The target was Prp, a ribosomal processing cysteine protease from Clostridiaceae. The site ran along a helical stretch, across neighboring strands and into a short loop, offering a mix of hydrocarbon and charged side chains.

Target sequence: MTNILFQKRDDNFIAFKIEGHSDYADKGEDIVCAAISALSQSVVIGLEEVLYIKSDYDIKDGFLHMSLKDNSIQDIEKSQVLLKTFFKSLKSISVSYVKYITIQIEEV

Starting nanobody (VHH): QVQLQESGGGLVQAGGSLRLSCTASGRTLFIVAYGWFRQAPGKEREFVATVSRYDGSTDYADSVKGRFTISRDNAKNTVYLQMNSLKPEDTAVYYCAARLFSLFAGRDEFDYWGQGTQVTVSS

Predicted starting complex, target first:
């Protein structure tokens, strides 16, 4: 089970946290983990290398957290195309893989 | 795209010490661990040591425990291998390696490798 938490402030996504799992159970879990790994890394690359937004990251085996909590409103607004696309992509994947993905939103 | 560059290899007498360095460049944000491996002539490449970039936790091959120390400096994107009490059987090409982030937390494969640095221990 891959657990994904988004944080929103007003209408803006400002953070996401992804927790994977240590053991591969079956092909569906492998596909989901691979897809989410690729998508989440593309978001981080988009922020760092395309938008040049420096955010807070905590990256380790099976875990990825990105936060714009302390960034300017300008940075947060610039990131929304990227973050909303990420969220909608995950929702689309979850339709086909409902038992492998949880997606939650927390208002802050 | 990560590049790894080793330095510090050379010739040393048995019982001596060497310190290897490896600097990572390029897209280093996703590096989650560094490792050192070695390959002696005619042998398979073998694990030496690893260090977590996140919490600094380490692991060592039994053959080097107590003699070698791996460490890292995240600000410099650099990993070190302090080699003490060197033996002729430590003679090998030493490779720096980096493992990238994956949601598969049990993955222990290394994705990027340096060109290697020769360590020769004479008796």
């Amino acid at each position: 089970m891959t657990n994904i938490l988004f944080q929103k402030r007003d209408d803006n996504f400002i953070a996401f946290k992804i927790e994977g799992h240590s053991d591969y159970a079956d092909k569906g879990e492998d596909i989901v983990c691979a897809a989410i790994s690729a998508l989440s890394q593309s978001v981080v690359i988009g922020l760092e290398e395309v938008l040049y937004i420096k955010s807070d990251y905590d990256i380790k085996d099976g875990f990825l957290h990105m936060s714009l909590k302390d960034n300017s409103i300008q940075d947060i607004e610039k990131s929304q195309v990227l973050l909303k696309t990420f969220f909608k992509s995950l929702k689309s994947i979850s339709v086909s893989y409902v038992k492998y993905i949880t997606i939650q939103i927390e208002e802050v | 795209q990560v590049q790894l560059q080793e330095s510090g290899g050379g010739l040393v007498q048995a019982g001596g010490s060497l310190r290897l360095s490896c600097t990572a460049s390029g897209r280093t944000l996703f590096i989650v661990a560094y490792g050192w491996f070695r390959q002696a002539p005619g042998k398979e490449r073998e694990f030496v040591a690893t260090v977590s970039r996140y919490d600094g936790s380490t692991d060592y091959a039994d053959s080097v425990k107590g003699r070698f120390t791996i460490s890292r400096d995240n600000a410099k994107n650099t990993v070190y291998l302090q080699m003490n009490s060197l033996k002729p059987e430590d003679t090998a090409v030493y490779y720096c390696a980096a493992r990238l982030f994956s949601l598969f937390a049990g993955r222990d494969e290394f994705d990027y490798w340096g060109q290697g640095t020769q360590v020769t221990v004479s008796s």

Residues are numbered sequentially along each chain, without an antibody numbering scheme, and every substitution was in the nanobody. All structures and effects on binding came from a prediction model, not from measurement. Each step was compared with the working design, the best one up to that point.

## Step 1: A33R

A33, in CDR1, had no consistent contact with the target. With arginine there, predicted binding was essentially unchanged, and the starting design was kept. R33 found no steady partner either, although binder A105 gained contact with target D61.

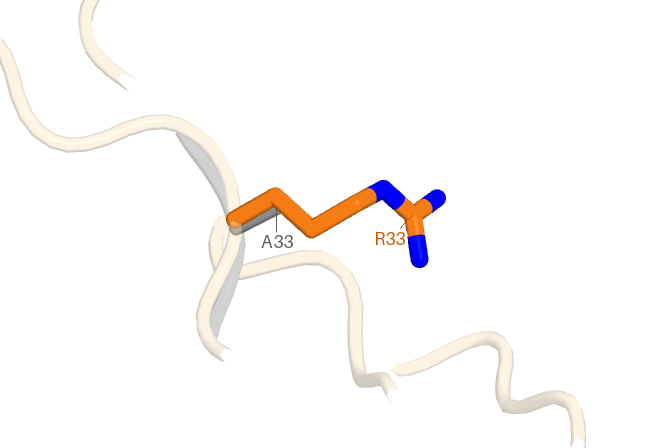
A33R, with no target residue near enough to draw; close-ups show old side chains in gray, new ones in orange and target residues in blue. Throughout, dashed lines are the polar contacts of just the one model drawn; some don't hold up in repeat predictions, and the text doesn't count them.

## Step 2: F30L/R99N/L103Y

In CDR1, F30 lay against target Q41, V44, I45 and I59. In CDR3, R99 formed a salt bridge with target D61, while L103 nestled among target I18, G20, I36, S37 and G62 and hydrogen-bonded to S37 through its backbone.

The combination was strongly disfavored by the calculation and dropped. The model could not place the binder reliably. Losing the salt bridge or crowding the leucine's space could have mattered, but the effects were inseparable.

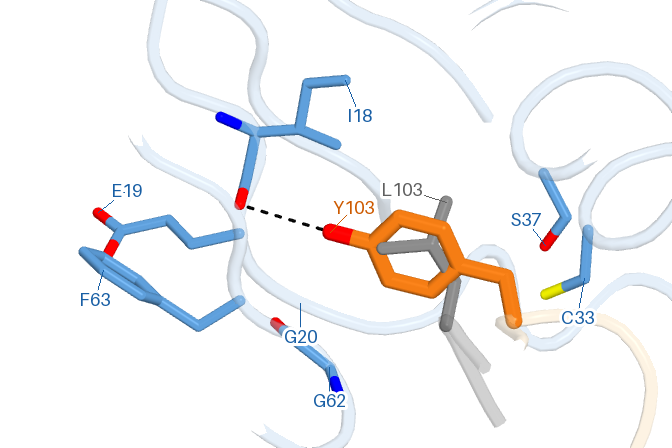
L103Y with target residues including I18, G20, S37 and G62.

## Step 3: V32I/L103R/F104Y

V32, in CDR1, touched target I59 and K60. L103 sat by target I18 and I36, and its neighbor F104 met target D30 and C33. This variant greatly underperformed in silico, with no dependable binding arrangement. Putting a charge in place of leucine was the most drastic change, though this step alone could not assign blame.

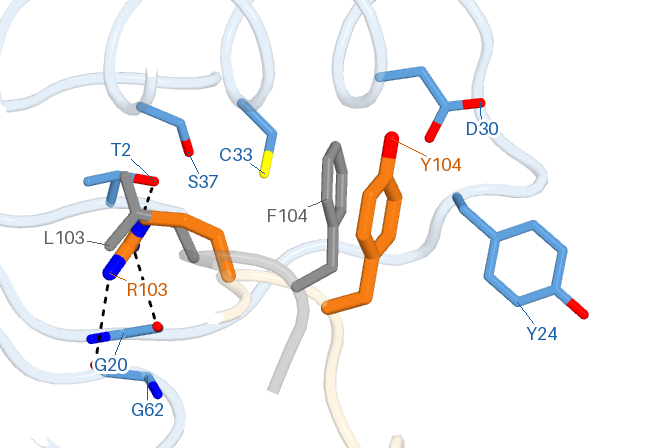
L103R/F104Y with target residues including G20, Y24, D30 and C33.

## Step 4: L103R

Here only L103, the leucine beside target I18 and I36, was replaced. By the model, the variant was far less likely to bind, and its position on the target was uncertain. Arginine alone was therefore enough to produce a loss like that in step 3, probably because its long, charged side chain suited that nonpolar pocket poorly.

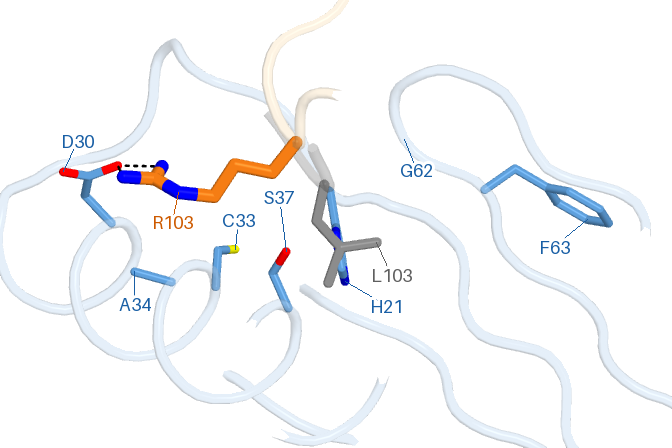
L103R with target residues including H21, C33, S37 and G62.

## Step 5: V32R/F101H/A105M

V32 rested on target I59 and K60, and F101, in CDR3, on target Q41, I59, F63 and L64. A105 touched target S22 and shared a backbone hydrogen bond with target H21.

The set was predicted to destabilize the complex severely, leaving no trustworthy structure. A more polar ring on a hydrophobic patch, or arginine near target K60, might have been responsible.

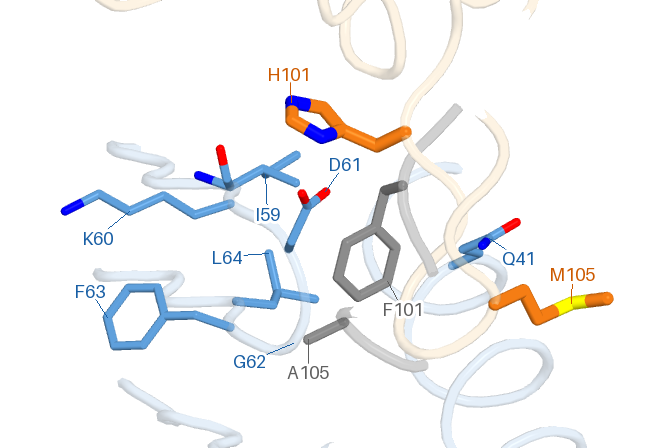
F101H/A105M with target residues including Q41, I59, F63 and L64.

## Step 6: L103E

L103, lodged against target I18 and I36, was now exchanged for glutamate. The variant was predicted to bind much more weakly, and no convincing complex emerged. Since both signs of charge had fared badly, the likely problem was the cost of stripping water from a charged group in this pocket.

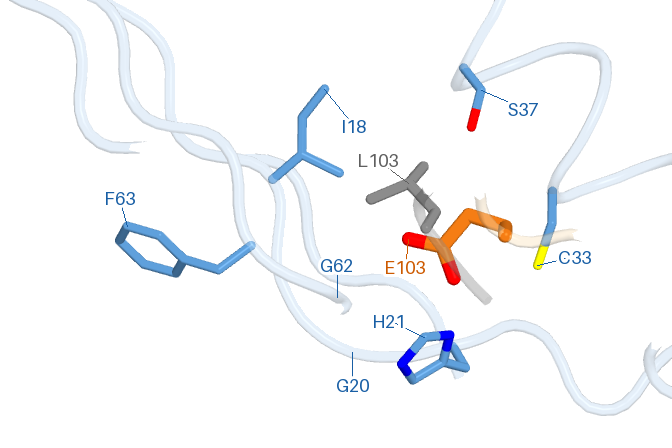
L103E with target residues including I18, G20, C33 and S37.

## Step 7: V32T/Y54S/S102R

V32 contacted target I59 and K60, and Y54, in CDR2, also leaned on K60. S102 made a backbone-to-backbone hydrogen bond with target G62. The trio outperformed the starting design in silico and became the working design.

T32 kept valine's contacts and added a hydrogen bond to target D61. S54 only grazed K60, and R102 retained the backbone bond. Binder A105 gained contact with D61, while L103 lost its packing against target S37. Threonine, shaped like valine but bearing a hydroxyl, offered a plausible explanation, although no substitution was tested alone.

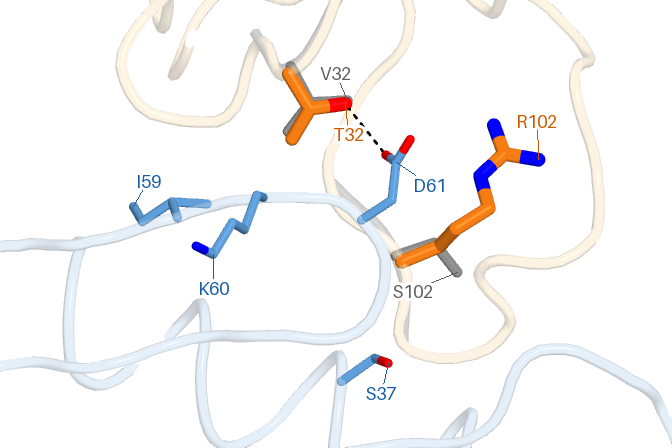
V32T/S102R with target S37, I59, K60 and D61.

## Step 8: F104I

In the working design, F104 touched target Y24, D30 and C33. The calculation was indifferent to isoleucine, so phenylalanine stayed. I104 kept only the C33 contact, suggesting that the ring's wider reach added little.

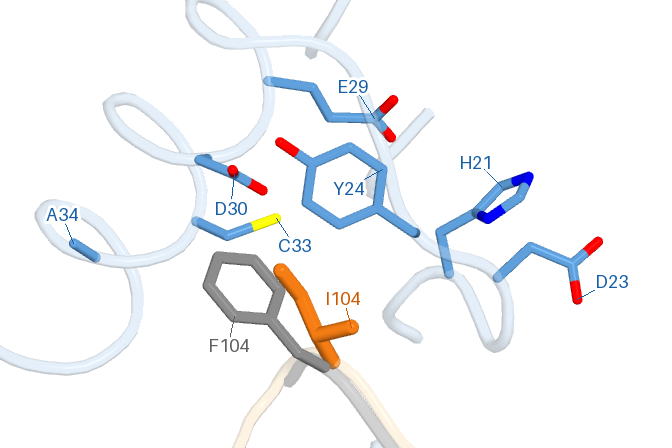
F104I with target residues including Y24, D30 and C33.

## Step 9: G106T

G106, in CDR3, just brushed target S22. The threonine variant performed about equally in silico and was not adopted. T106 had no lasting contact, and the contacts of binder L103 with target G20 and binder A105 with target D61 disappeared, apparently at little cost.

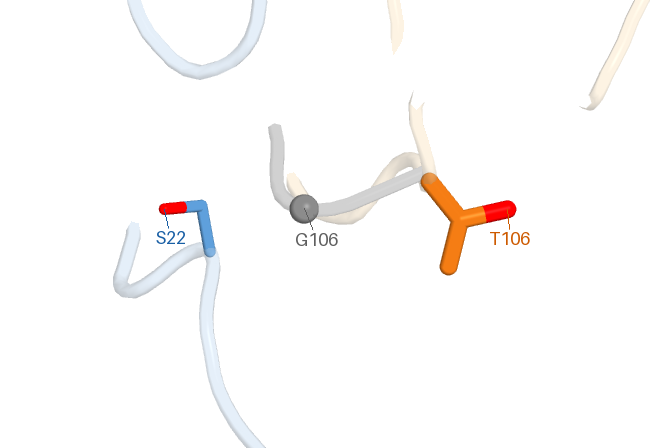
G106T beside target S22.

## Step 10: G106S

The same glycine, at the fringe of target S22, was changed to serine. The variant was about as likely to bind, by the model, and glycine was retained. S106 also skimmed S22; this position seemed too peripheral for small polar side chains to matter.

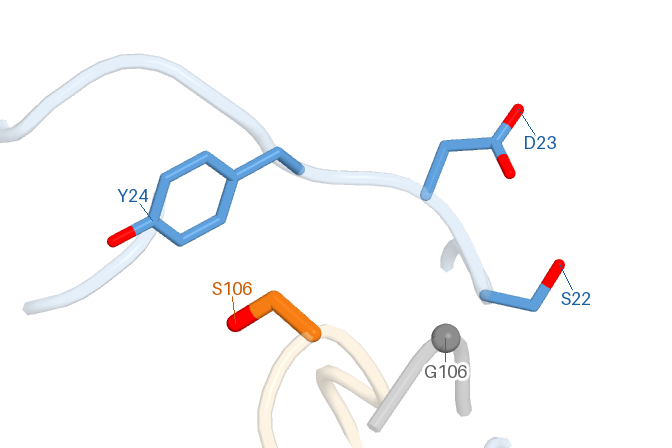
G106S with target S22, D23 and Y24.

## Step 11: F30S

F30 covered target Q41, V44, I45 and I59. Serine was heavily disfavored by the calculation, and the binder could no longer be placed with confidence. A small polar side chain probably left this largely hydrophobic surface without a partner.

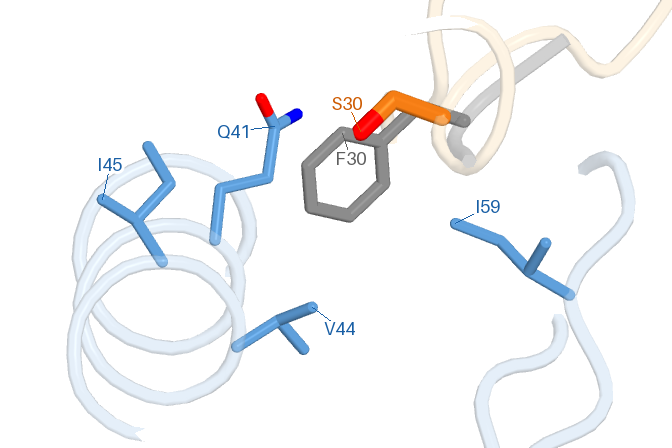
F30S with target Q41, V44, I45 and I59.

## Step 12: S54W

S54 made only glancing contact with target K60. Tryptophan was predicted to weaken binding and was discarded. Yet W54 lay against target I59 and hydrogen-bonded to its backbone. The contacts did not explain the loss, a reminder that added interactions need not improve a design.

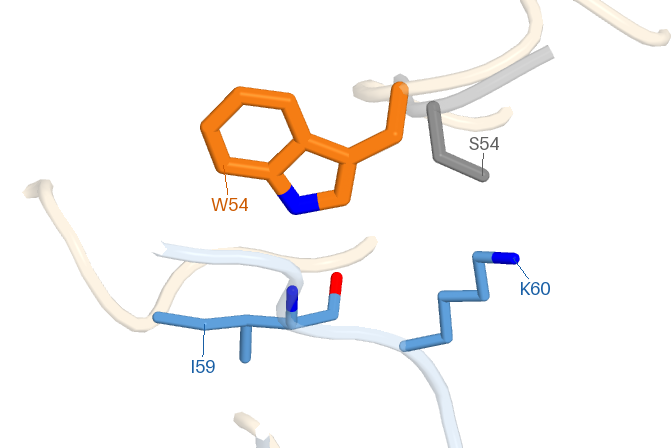
S54W with target I59 and K60.

## Step 13: L100I

L100, in CDR3, scarcely reached target D61. Its isomer was predicted to stabilize the complex and joined the working design. I100 made only light contact, now with target Q41, but neighboring F101 gained a backbone hydrogen bond to Q41. Isoleucine branches close to the backbone, so it may have helped by adjusting the loop's shape.

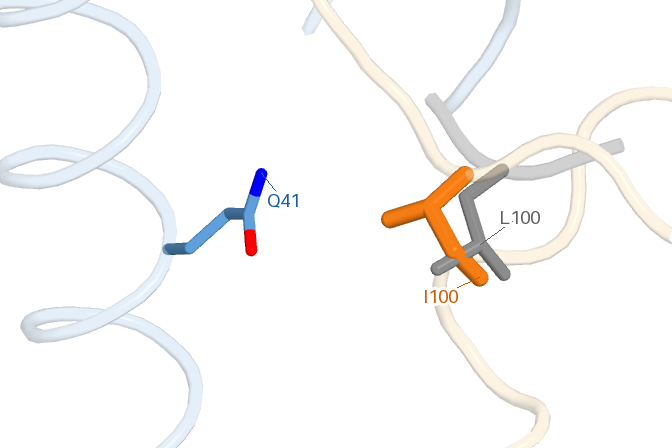
L100I beside target Q41.

## Step 14: F30M/F101E/L103F

F30 covered the target patch around V44. F101 lay on target S37, Q41, I59, F63 and L64, and L103 fitted among target I18, G20, C33, I36 and G62. Together the substitutions were predicted to weaken binding greatly, and they were rejected.

The binder shifted, losing the bond from R102 to target G62 and the contact of S54 with target K60. M30 hardly met its patch, and F103 reached target F63 and L64 but lacked the backbone bond to S37. E101 hydrogen-bonded to the backbone of target D61 and G62, yet brought its negative charge close to D61. Repulsion and poorer fit may both have contributed.

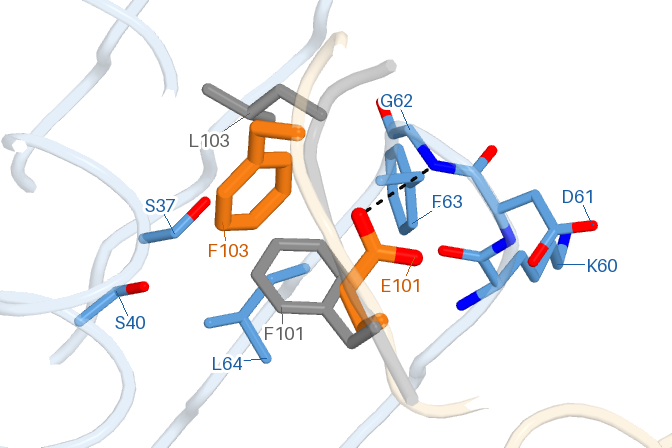
F101E/L103F with target residues including S37, D61, F63 and L64.

## Step 15: R99F/I100L/F104D

R99 paired with target D61, I100 lightly touched target Q41, and F104 now rested on target S22 and Y24. The variant underperformed the working design in silico by a wide margin.

Neither F99 nor L100 held a steady contact, D104 merely grazed target H21, and binder F101 lost touch with target S37. Removing the salt bridge was a plausible cause, but the set also reversed step 13 and made position 104 charged.

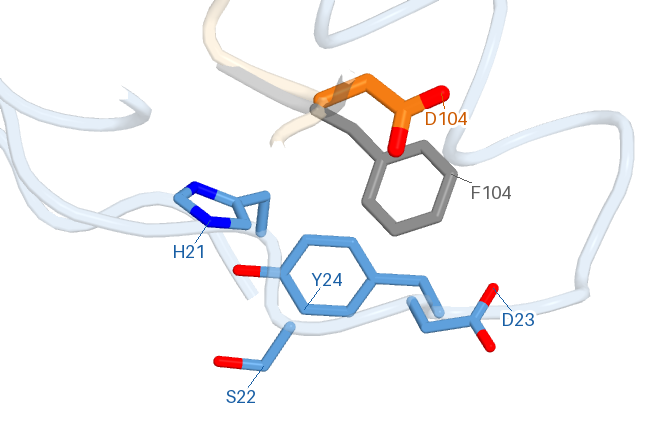
F104D with target H21, S22, D23 and Y24.

## Step 16: L29H/F101M/L103A

L29, in CDR1, lay along target Y57 and I59. F101 covered the target patch around F63 and L64, and L103 occupied the pocket by I18 and I36. By the model, this variant was much less likely to bind, and it had no reliable placement. Altering these hydrophobic anchors together probably removed too much packing, though their separate shares were unknown.

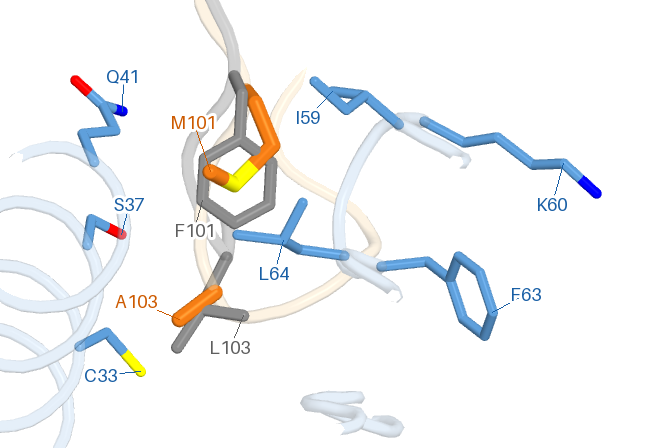
F101M/L103A with target residues including C33, S37, I59 and F63.

## Step 17: F30L

F30 still spanned target Q41, V44, I45 and I59. With leucine, the nanobody was predicted to bind more tightly, and the substitution was kept.

L30 touched only Q41 and V44, while binder L29 gained target E48. Binder S54 lost contact with target K60, and F101 lost its packing against target S37 and Q41. The contacts did not readily explain the gain. Taken with serine's result, it suggested that the position needed hydrophobic bulk but no ring. It also pointed to the other substitutions as the likelier trouble in step 2.

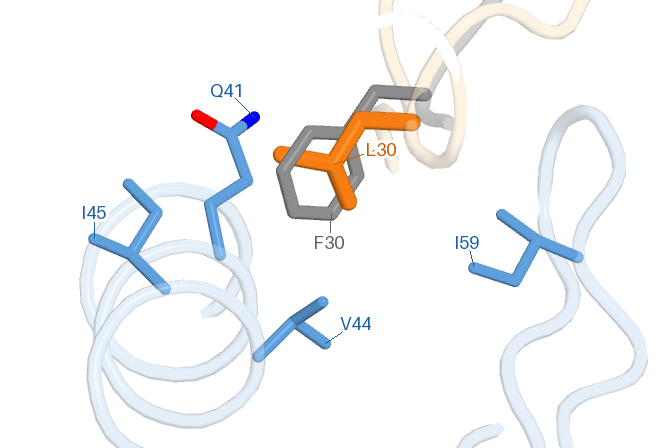
F30L with target Q41, V44, I45 and I59.

## The final design and its lessons

The best design carried F30L/V32T/Y54S/L100I/S102R. It far outperformed the starting nanobody in silico, and its interface was modelled with confidence.

Final sequence: QVQLQESGGGLVQAGGSLRLSCTASGRTLLITAYGWFRQAPGKEREFVATVSRSDGSTDYADSVKGRFTISRDNAKNTVYLQMNSLKPEDTAVYYCAARIFRLFAGRDEFDYWGQGTQVTVSS

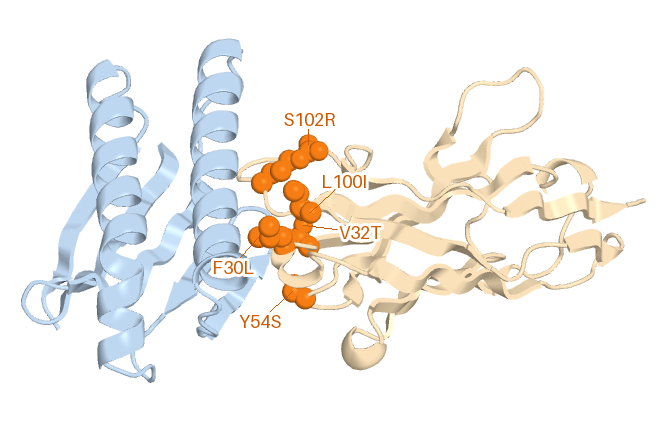
The final complex, with the target pale blue, the binder pale orange and side chains that differ from the start as orange spheres.

The predictions favored hydrophobic anchors in CDR1 and CDR3. The clearest evidence was for leucine at 103, by target I18 and I36, and leucine at 30, on target Q41 and V44. L29 on target Y57 and I59, and F101 on target I59, F63 and L64, also looked worth keeping, although they were changed only in combinations.

Around these anchors, the favored design had polar partners: R27 for target E49, and R99 and T32 for target D61. Its CDR3 backbone hydrogen-bonded to target S37, Q41 and G62, perhaps helped by isoleucine at 100. Position 33 tolerated arginine, 104 isoleucine, and 106 serine or threonine.

The calculations argued against either charge at 103, serine at 30 and tryptophan at 54, and more tentatively against removing R99 or placing an acid near target D61. Overall, they favored well-fitted nonpolar side chains bordered by matching polar groups over simply adding bulk or contacts.